A binder for the TrkA domain protein from Amycolatopsis faced a problem of mixed chemistry. The site was made of strands and loops in which leucines and prolines lay among histidines, arginines and acidic residues. Covering nonpolar surface there also meant displacing water from polar groups, which would then need new partners.

Target sequence: METESHRLPGHRRVHHVRTRSGEHLAVLHSGAGRSLLLYGTDDPDTPERSIALDGDEADRIAELLHAEPIRDRLDDLERRLDGLAC

Starting nanobody (VHH): EVQLVESGGGLVQPGGSLRLSCAASGRTSSVFEMGWYRQAPGKGRELVAGIELITGSIGYADSVKGRFTISRDNAKNTLYLQMNSLRPEDTAVYYCAFLRVPGFGASRGNLGYWGQGTLVTVSS

In silico complex, binder last:
């Protein structure tokens, strides 16, 4: 995964991401808000889609990207413990 | 390439109005946002109002919301800022900017186009 970051006027920053599969997106920071900028293959300089998120929405999406649901972790541990303990 | 020329600044009394214009020449392809910025003495440059071209979404700084209106005339390639109920704290140099958000390494040197700035002074 490649990342590149730049400052923008108005106390903003943009973080470009290229995944290992070659997908390109950017995250624009503007105050508490975030915008997801989605790039296509035809014009690498112009985003095709912009998705605006307020601070609460951005926090919730970050939680979805980070955390495995605790139930899934507990289920995995129970399967492993059953395999070890009788 | 884009060139931007601002006009409409001046001296106005508190509570007054001004209309700023930004005439753009050249092609505006690859522009992500058209906006007005301002810089008061001793302060950084802040975004006042902007139009995101992909969605048409308009945003305002909290300090000007309800008093300023951004608009554009697509036929004349002109951006406007209508400033009403002006206050002394609105005193600043106002800049028109057409910003790009270029991809990896392709256009690192050019993040956008700026006008020369127009001075707005709000004083009794």
């Amino acid at each position: 995964m490649e990342t590149e970051s730049h400052r923008l006027p108005g106390h903003r920053r943009v973080h470009h991401v290229r995944t290992r599969s070659g997908e390109h997106l950017a995250v624009l920071h503007s105050g508490a808000g975030r915008s997801l900028l989605l790039y296509g293959t035809d014009d690498p300089d112009t985003p095709e889609r912009s998705i605006a998120l307020d601070g609460d929405e951005a926090d919730r999406i970050a939680e979805l990207l980070h955390a495995e649901p605790i139930r899934d972790r507990l289920d995995d541990l129970e399967r492993r413990l059953d395999g070890l303990a009788c | 390439e884009v060139q931007l020329v601002e006009s409409g600044g001046g001296l106005v009394q508190p509570g007054g109005s001004l209309r700023l214009s930004c005439a753009a020449s050249g092609r505006t392809s690859s522009v992500f946002e058209m906006g007005w910025y301002r810089q008061a003495p001793g302060k950084g440059r802040e975004l006042v109002a902007g139009i995101e071209l992909i969605t048409g979404s308009i945003g305002y700084a909290d300090s000007v919301k309800g008093r300023f209106t951004i608009s554009r005339d697509n036929a004349k390639n002109t951006l406007y800022l209508q400033m009403n109920s002006l206050r002394p704290e609105d005193t600043a140099v106002y800049y028109c900017a057409f910003l790009r958000v270029p991809g990896f390494g392709a256009s690192r040197g050019n993040l956008g186009y700026w006008g020369q700035g127009t001075l707005v002074t709000v004083s009794s």

All structures and binding outcomes described here came from computation, not measurement. Residues are numbered sequentially along each chain, not by an antibody convention. Each design carried mutations in the nanobody and was compared with the baseline, the best design up to that point.

## Design 1: Positions 55 and 102

Threonine 55 to asparagine, together with proline 102 to glycine, was predicted to boost binding. In CDR2, Asn55 only grazed target Ser50, as threonine had. In CDR3, Pro102 had made a backbone hydrogen bond to target His16, whereas Gly102 bonded to target Tyr39 and the backbone of Asp45. Neighboring Val101 switched its backbone bond from target Tyr39 to His6. Glycine's flexibility may have let the loop resettle, although neither mutation was tried alone. Both entered the baseline.

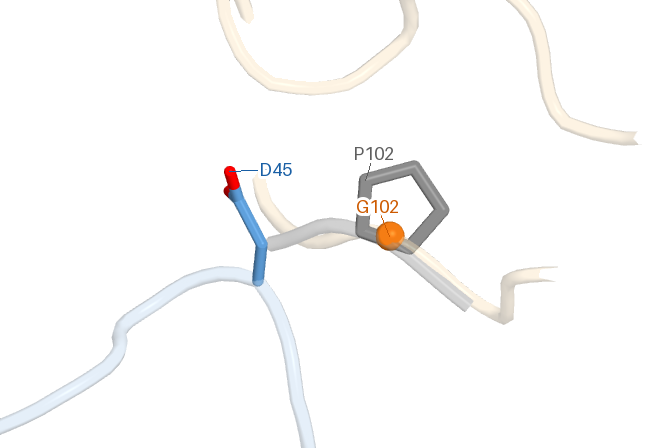
Proline 102 to glycine beside target Asp45, with the old side chain in gray, the new in orange and target residues in blue. These views use one predicted model apiece and draw its polar contacts as dashes; the description keeps to bonds found in a majority of the models.

## Design 2: Position 101

Valine 101 to leucine left predicted binding about the same. This CDR3 side chain kept target Leu37 and exchanged Val14 for Pro47, while its backbone bond moved from target His6 to His16. Binder Leu99 gained target Leu8, but Gly102 lost its bonds to the target's Tyr39 and Asp45. Gains and losses apparently canceled, and the baseline stood.

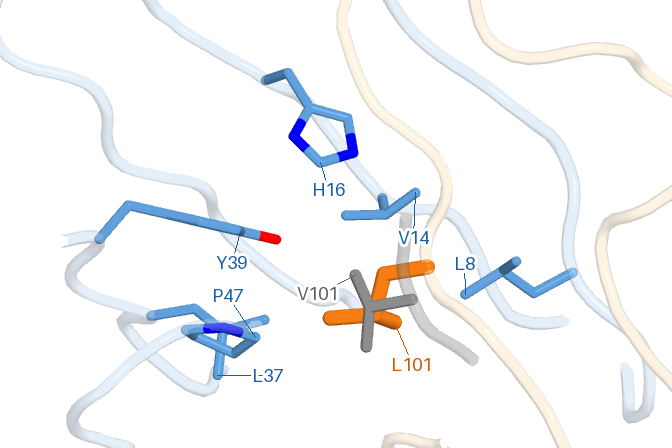
Valine 101 to leucine among target Val14, His16, Leu37 and Pro47.

## Design 3: Positions 101 and 112

Combining valine 101 to leucine with glycine 112 to alanine outperformed the baseline in silico. Leu101 made the same contacts as in the previous design. Ala112, also in CDR3, brushed target Pro9, where glycine had made no steady contact. Since leucine alone had been neutral, alanine evidently made the difference in this pairing, perhaps by restricting the backbone more than by its faint contact. Both mutations were kept.

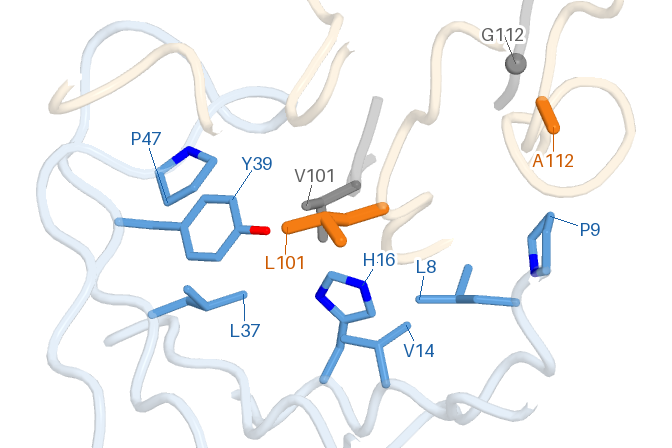
Valine 101 to leucine and glycine 112 to alanine, with target Pro9, Leu37 and Pro47.

## Design 4: Position 54

Isoleucine 54 to lysine was computed to be neutral and was not retained. The CDR2 isoleucine had rested against target Pro47 and Arg49. Lysine merely skimmed target Thr46, Pro47 and Glu48, forming no salt bridge. New contacts, from binder Ser30 to target Asp45 and from binder Leu47 to target Arg12, may have offset the lost packing.

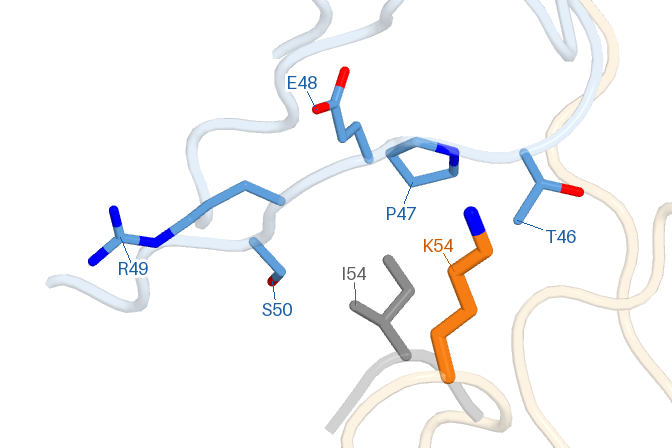
Isoleucine 54 to lysine near target Pro47, Glu48 and Arg49.

## Design 5: Position 104

Phenylalanine 104 to methionine made no clear difference in silico. The CDR3 ring had lain across target Glu2, Thr3, Glu4, His16, Val17, Arg18 and His24, and methionine preserved all but the Glu4 contact. This broad patch therefore seemed to accept nonpolar bulk without requiring an aromatic ring. Phenylalanine stayed.

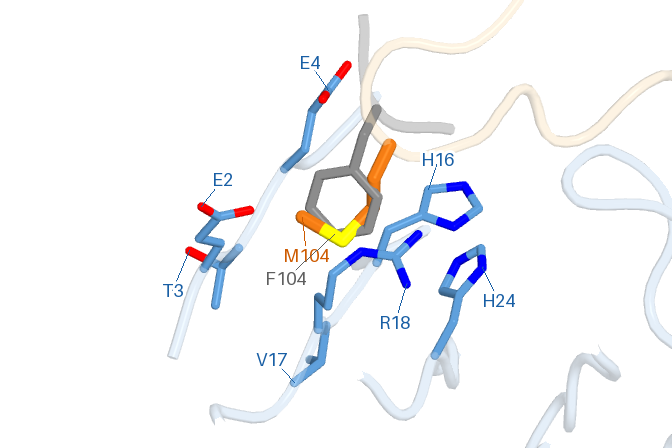
Phenylalanine 104 to methionine against target Glu2 to Glu4, His16 to Arg18, and His24.

## Design 6: Positions 32 and 103

Phenylalanine 32 to valine, paired with glycine 103 to threonine, was predicted to diminish binding. In CDR1, Phe32 had spanned target Leu28, Leu37 and Pro47, but the smaller valine reached only Pro47. In CDR3, Thr103 bonded to the backbone of target Pro44, replacing glycine's backbone bond to target His6. Either lost hydrophobic burial or a more constrained loop could have been responsible. Both mutations were dropped.

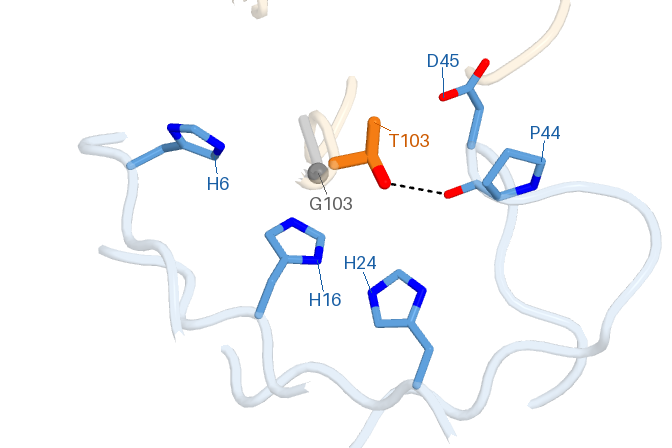
Glycine 103 to threonine near target His6, His16 and Pro44.

## Design 7: Positions 33 and 104

With glutamate 33 to phenylalanine and phenylalanine 104 to tyrosine, the design underperformed severely in silico. No reliable binding arrangement emerged, so new contacts could not be assessed. The first mutation removed the CDR1 carboxylate that had paired with target Arg12, and the second added a hydroxyl to a closely packed ring. Their effects could not be separated, and neither was kept.

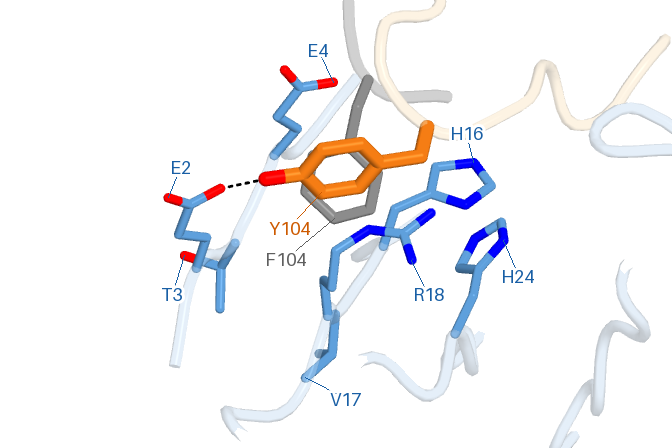
Phenylalanine 104 to tyrosine, with target Glu4, His16, Arg18 and His24.

## Design 8: Position 33

Glutamate 33 to tryptophan was computed to be strongly unfavorable and was discarded. The indole lay against target Arg12 but could not replace the salt bridge. Binder Phe32 also lost target Leu37 and Pro47, and framework Tyr37 lost target Pro9. A new salt bridge from binder Arg27 to target Asp43 did not compensate. Both aromatic substitutions at position 33 had now accompanied large predicted losses, suggesting that the glutamate anchored this part of the interface.

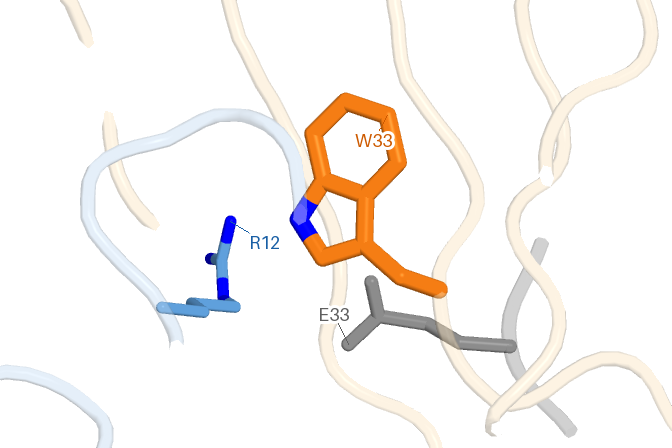
Glutamate 33 to tryptophan facing target Arg12.

## Design 9: Positions 102 and 106

Predicted binding was essentially unchanged by glycine 102 to proline plus alanine 106 to arginine. Proline, unlike the lightly touching glycine, made a backbone bond to target His16 and packed against Asp45. Arg106 reached from CDR3 to target Pro44 and formed a salt bridge with Asp45, where alanine had made no steady contact. However, binder Leu99 lost target Pro9, and Leu101 lost target Leu37 and His16 while finding Leu8 and Tyr39. The loop appeared to have simply traded contacts, and the baseline was retained.

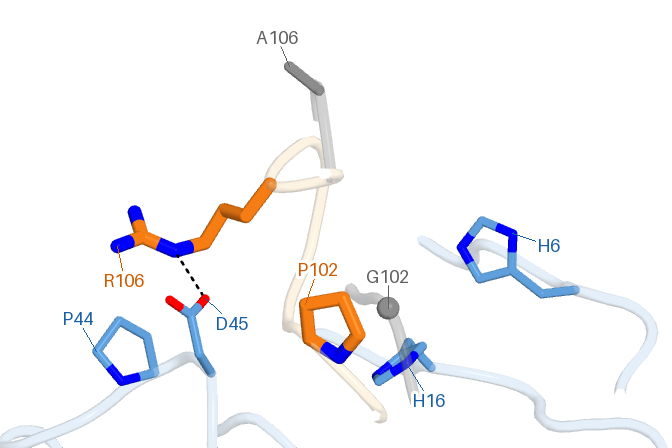
Glycine 102 to proline and alanine 106 to arginine near target His16, Pro44 and Asp45.

## Design 10: Position 111

Leucine 111 to phenylalanine performed on a par with the baseline in silico. The larger CDR3 side chain kept target His6 and added Leu8, while binder Tyr37 gained target Gly10. The position evidently had room for a ring, but the added contact brought no predicted benefit, so leucine remained.

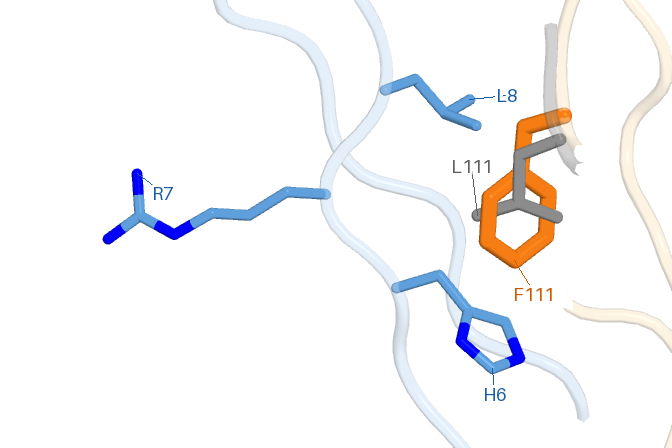
Leucine 111 to phenylalanine beside target His6, Arg7 and Leu8.

## Design 11: Position 108

Arginine 108 to proline was computed to be favorable and joined the baseline. Neither side chain touched the target steadily, so the effect was presumably indirect. Binder Arg100 regained a salt bridge with target Asp45 that the starting design had shown, and binder Ser30 packed against the same aspartate. The Gly103 backbone bonded to target Glu4. Proline restricts backbone rotation and may have held CDR3 in a shape suited to these contacts.

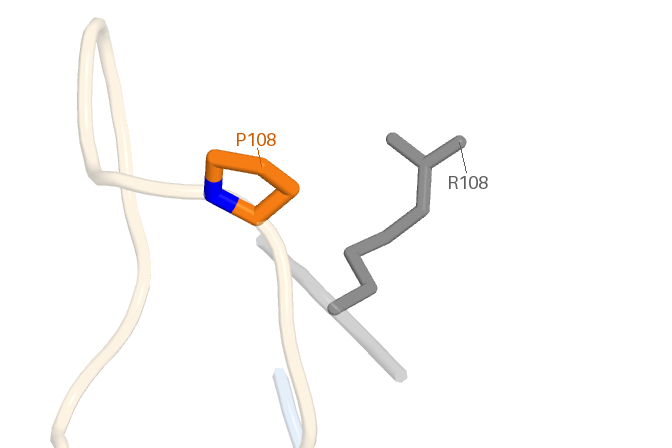
Arginine 108 to proline, with the old binder laid onto the new pose and no target residue close enough to be drawn.

## Design 12: Positions 52 and 107

Glutamate 52 to aspartate with serine 107 to alanine underperformed in silico and was set aside. The CDR2 glutamate had hydrogen bonded to target Ser50, which the shorter aspartate scarcely reached. In CDR3, Ala107 kept a backbone bond to target Asp45 but lacked the hydroxyl for serine's side-chain bond. Binder Phe32 also slipped off target Leu37 and Pro47. Each mutation removed a polar contact, so either could have contributed.

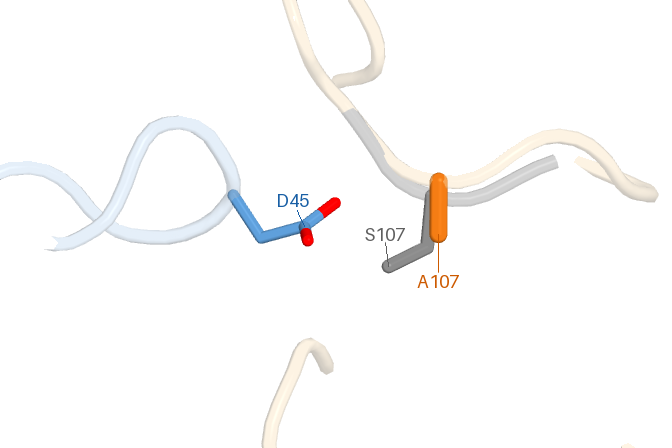
Serine 107 to alanine next to target Asp45.

## Design 13: Position 105

Glycine 105 to glutamate was predicted neither to boost nor to diminish binding. Glycine had just brushed target Pro44 from CDR3, whereas glutamate packed against it and formed a salt bridge with target Arg18. The cost of stripping water from the charges may have consumed what their pairing offered. The mutation was not carried forward.

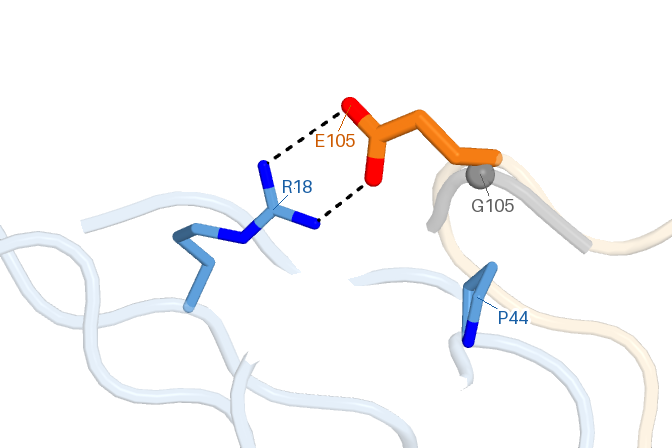
Glycine 105 to glutamate with target Arg18 and Pro44.

## Design 14: Position 54

Isoleucine 54 to valine was computed to be neutral, leaving the baseline intact. Isoleucine had by now packed only against target Pro47, and valine kept that contact while adding Arg49. Together with the lysine result, this suggested a permissive position.

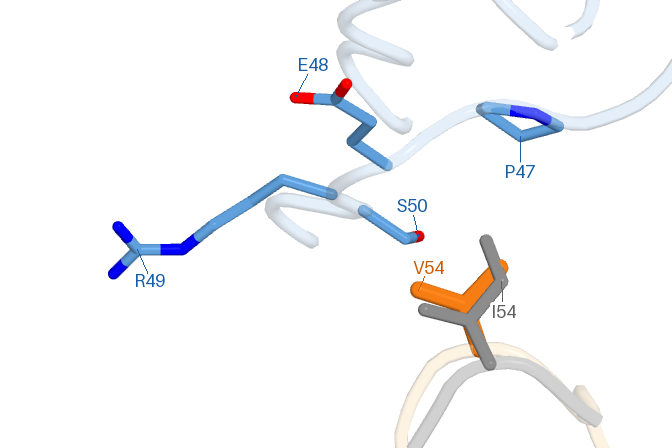
Isoleucine 54 to valine beside target Pro47 and Arg49.

## Design 15: Position 101

Leucine 101 to valine was predicted to diminish binding, so leucine stayed. Valine kept the backbone bond to target His16 and the packing on Leu37 and Pro47. The differences lay elsewhere: binder Arg100 and Ser30 lost target Asp45, and the Gly102 bond moved from target His16 to Tyr39. The shorter, beta-branched side chain may have shifted the loop. Valine and leucine had been interchangeable before Ala112 and Pro108 arrived, so the preference apparently depended on the surrounding loop.

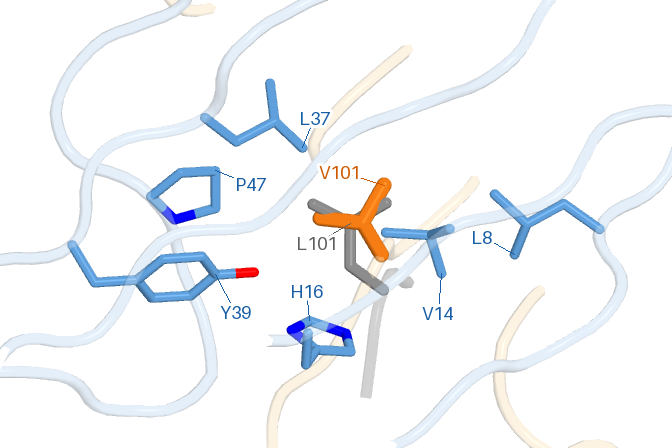
Leucine 101 to valine among target His16, Leu37, Tyr39 and Pro47.

## Design 16: Positions 52 and 101

The combination of glutamate 52 to asparagine and leucine 101 to threonine was computed to be unfavorable. Asn52 preserved the hydrogen bond to target Ser50. Thr101 kept target His16 and Leu37 and gained a bond to Tyr39, but gave up Pro47. Binder Phe32 lost target Leu37, and the salt bridge from Arg100 to target Asp45 again disappeared. This resembled the response to valine, which is also beta-branched, though a role for Asn52 could not be excluded. Neither mutation was adopted.

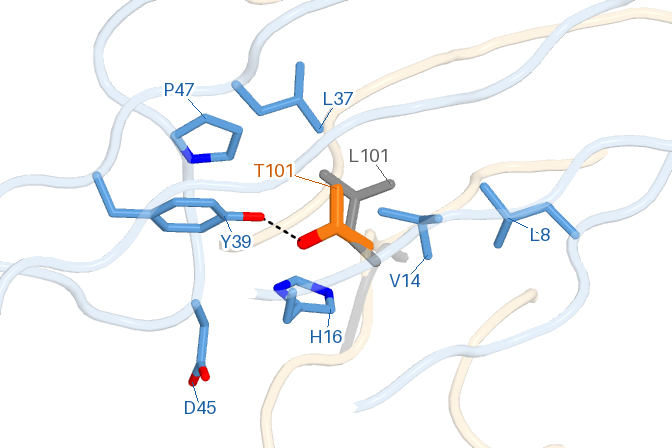
Leucine 101 to threonine near target Leu37, Tyr39, Asp45 and Pro47.

## Design 17: Positions 52 and 101

Glutamate 52 to threonine alongside leucine 101 to valine was predicted to diminish binding sharply, and both were rejected. Thr52 made only glancing contact with target Ser50 in place of the hydrogen bond. Val101 again kept leucine's direct contacts while binder Arg100 and Ser30 lost target Asp45. Because valine alone had cost less, the further decline pointed to position 52, plausibly through threonine's shorter reach.

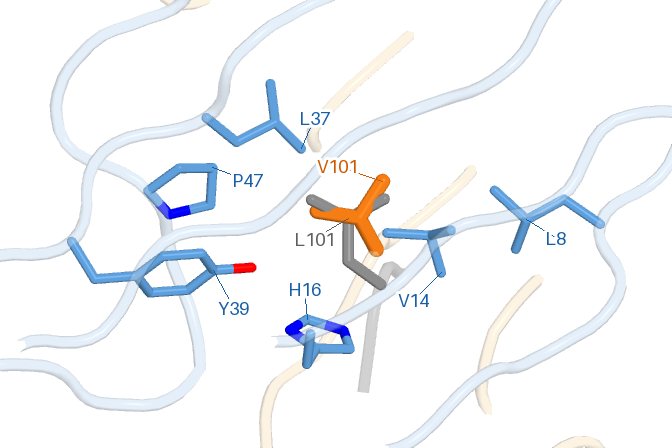
Leucine 101 to valine, with target His16, Leu37 and Pro47.

## The resulting nanobody

Design 11 was the best overall, carrying Asn55, Leu101, Gly102, Pro108 and Ala112. It far outperformed the starting nanobody in silico, although its interface was predicted with only moderate confidence.

Final sequence: EVQLVESGGGLVQPGGSLRLSCAASGRTSSVFEMGWYRQAPGKGRELVAGIELINGSIGYADSVKGRFTISRDNAKNTLYLQMNSLRPEDTAVYYCAFLRLGGFGASPGNLAYWGQGTLVTVSS

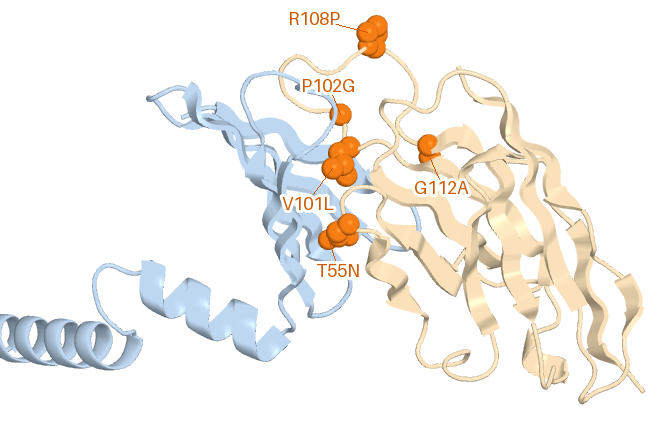
The whole final complex, with the target in pale blue, the binder in pale orange and the side chains that differ from the start as orange spheres.

## What the target asked of a binder

The predictions favored glutamate at binder position 33, facing target Arg12, and a side chain at 52 able to hydrogen bond with target Ser50. They favored leucine at 101 over target Leu37 and Pro47 and, less certainly, a large hydrophobic residue at 32 on the same patch. Phenylalanine or methionine suited position 104, around target His16 and Arg18. Binder Tyr37, Leu99 and Trp114 covered target Pro9, though they were never varied.

Within CDR3, the predictions favored a loop that brought Arg100 and Ser107 to target Asp45, with glycines at 102 and 103 offering backbone bonds. Proline at 108 and alanine at 112 helped despite little or no contact, probably by shaping that loop. Positions 54 and 111 tolerated the substitutions tried, and designs with added salt bridges at 105 or 106 gained nothing. The computed results argued against aromatics at 33, short side chains that miss the serine from 52, and beta-branched residues at 101 in the final loop.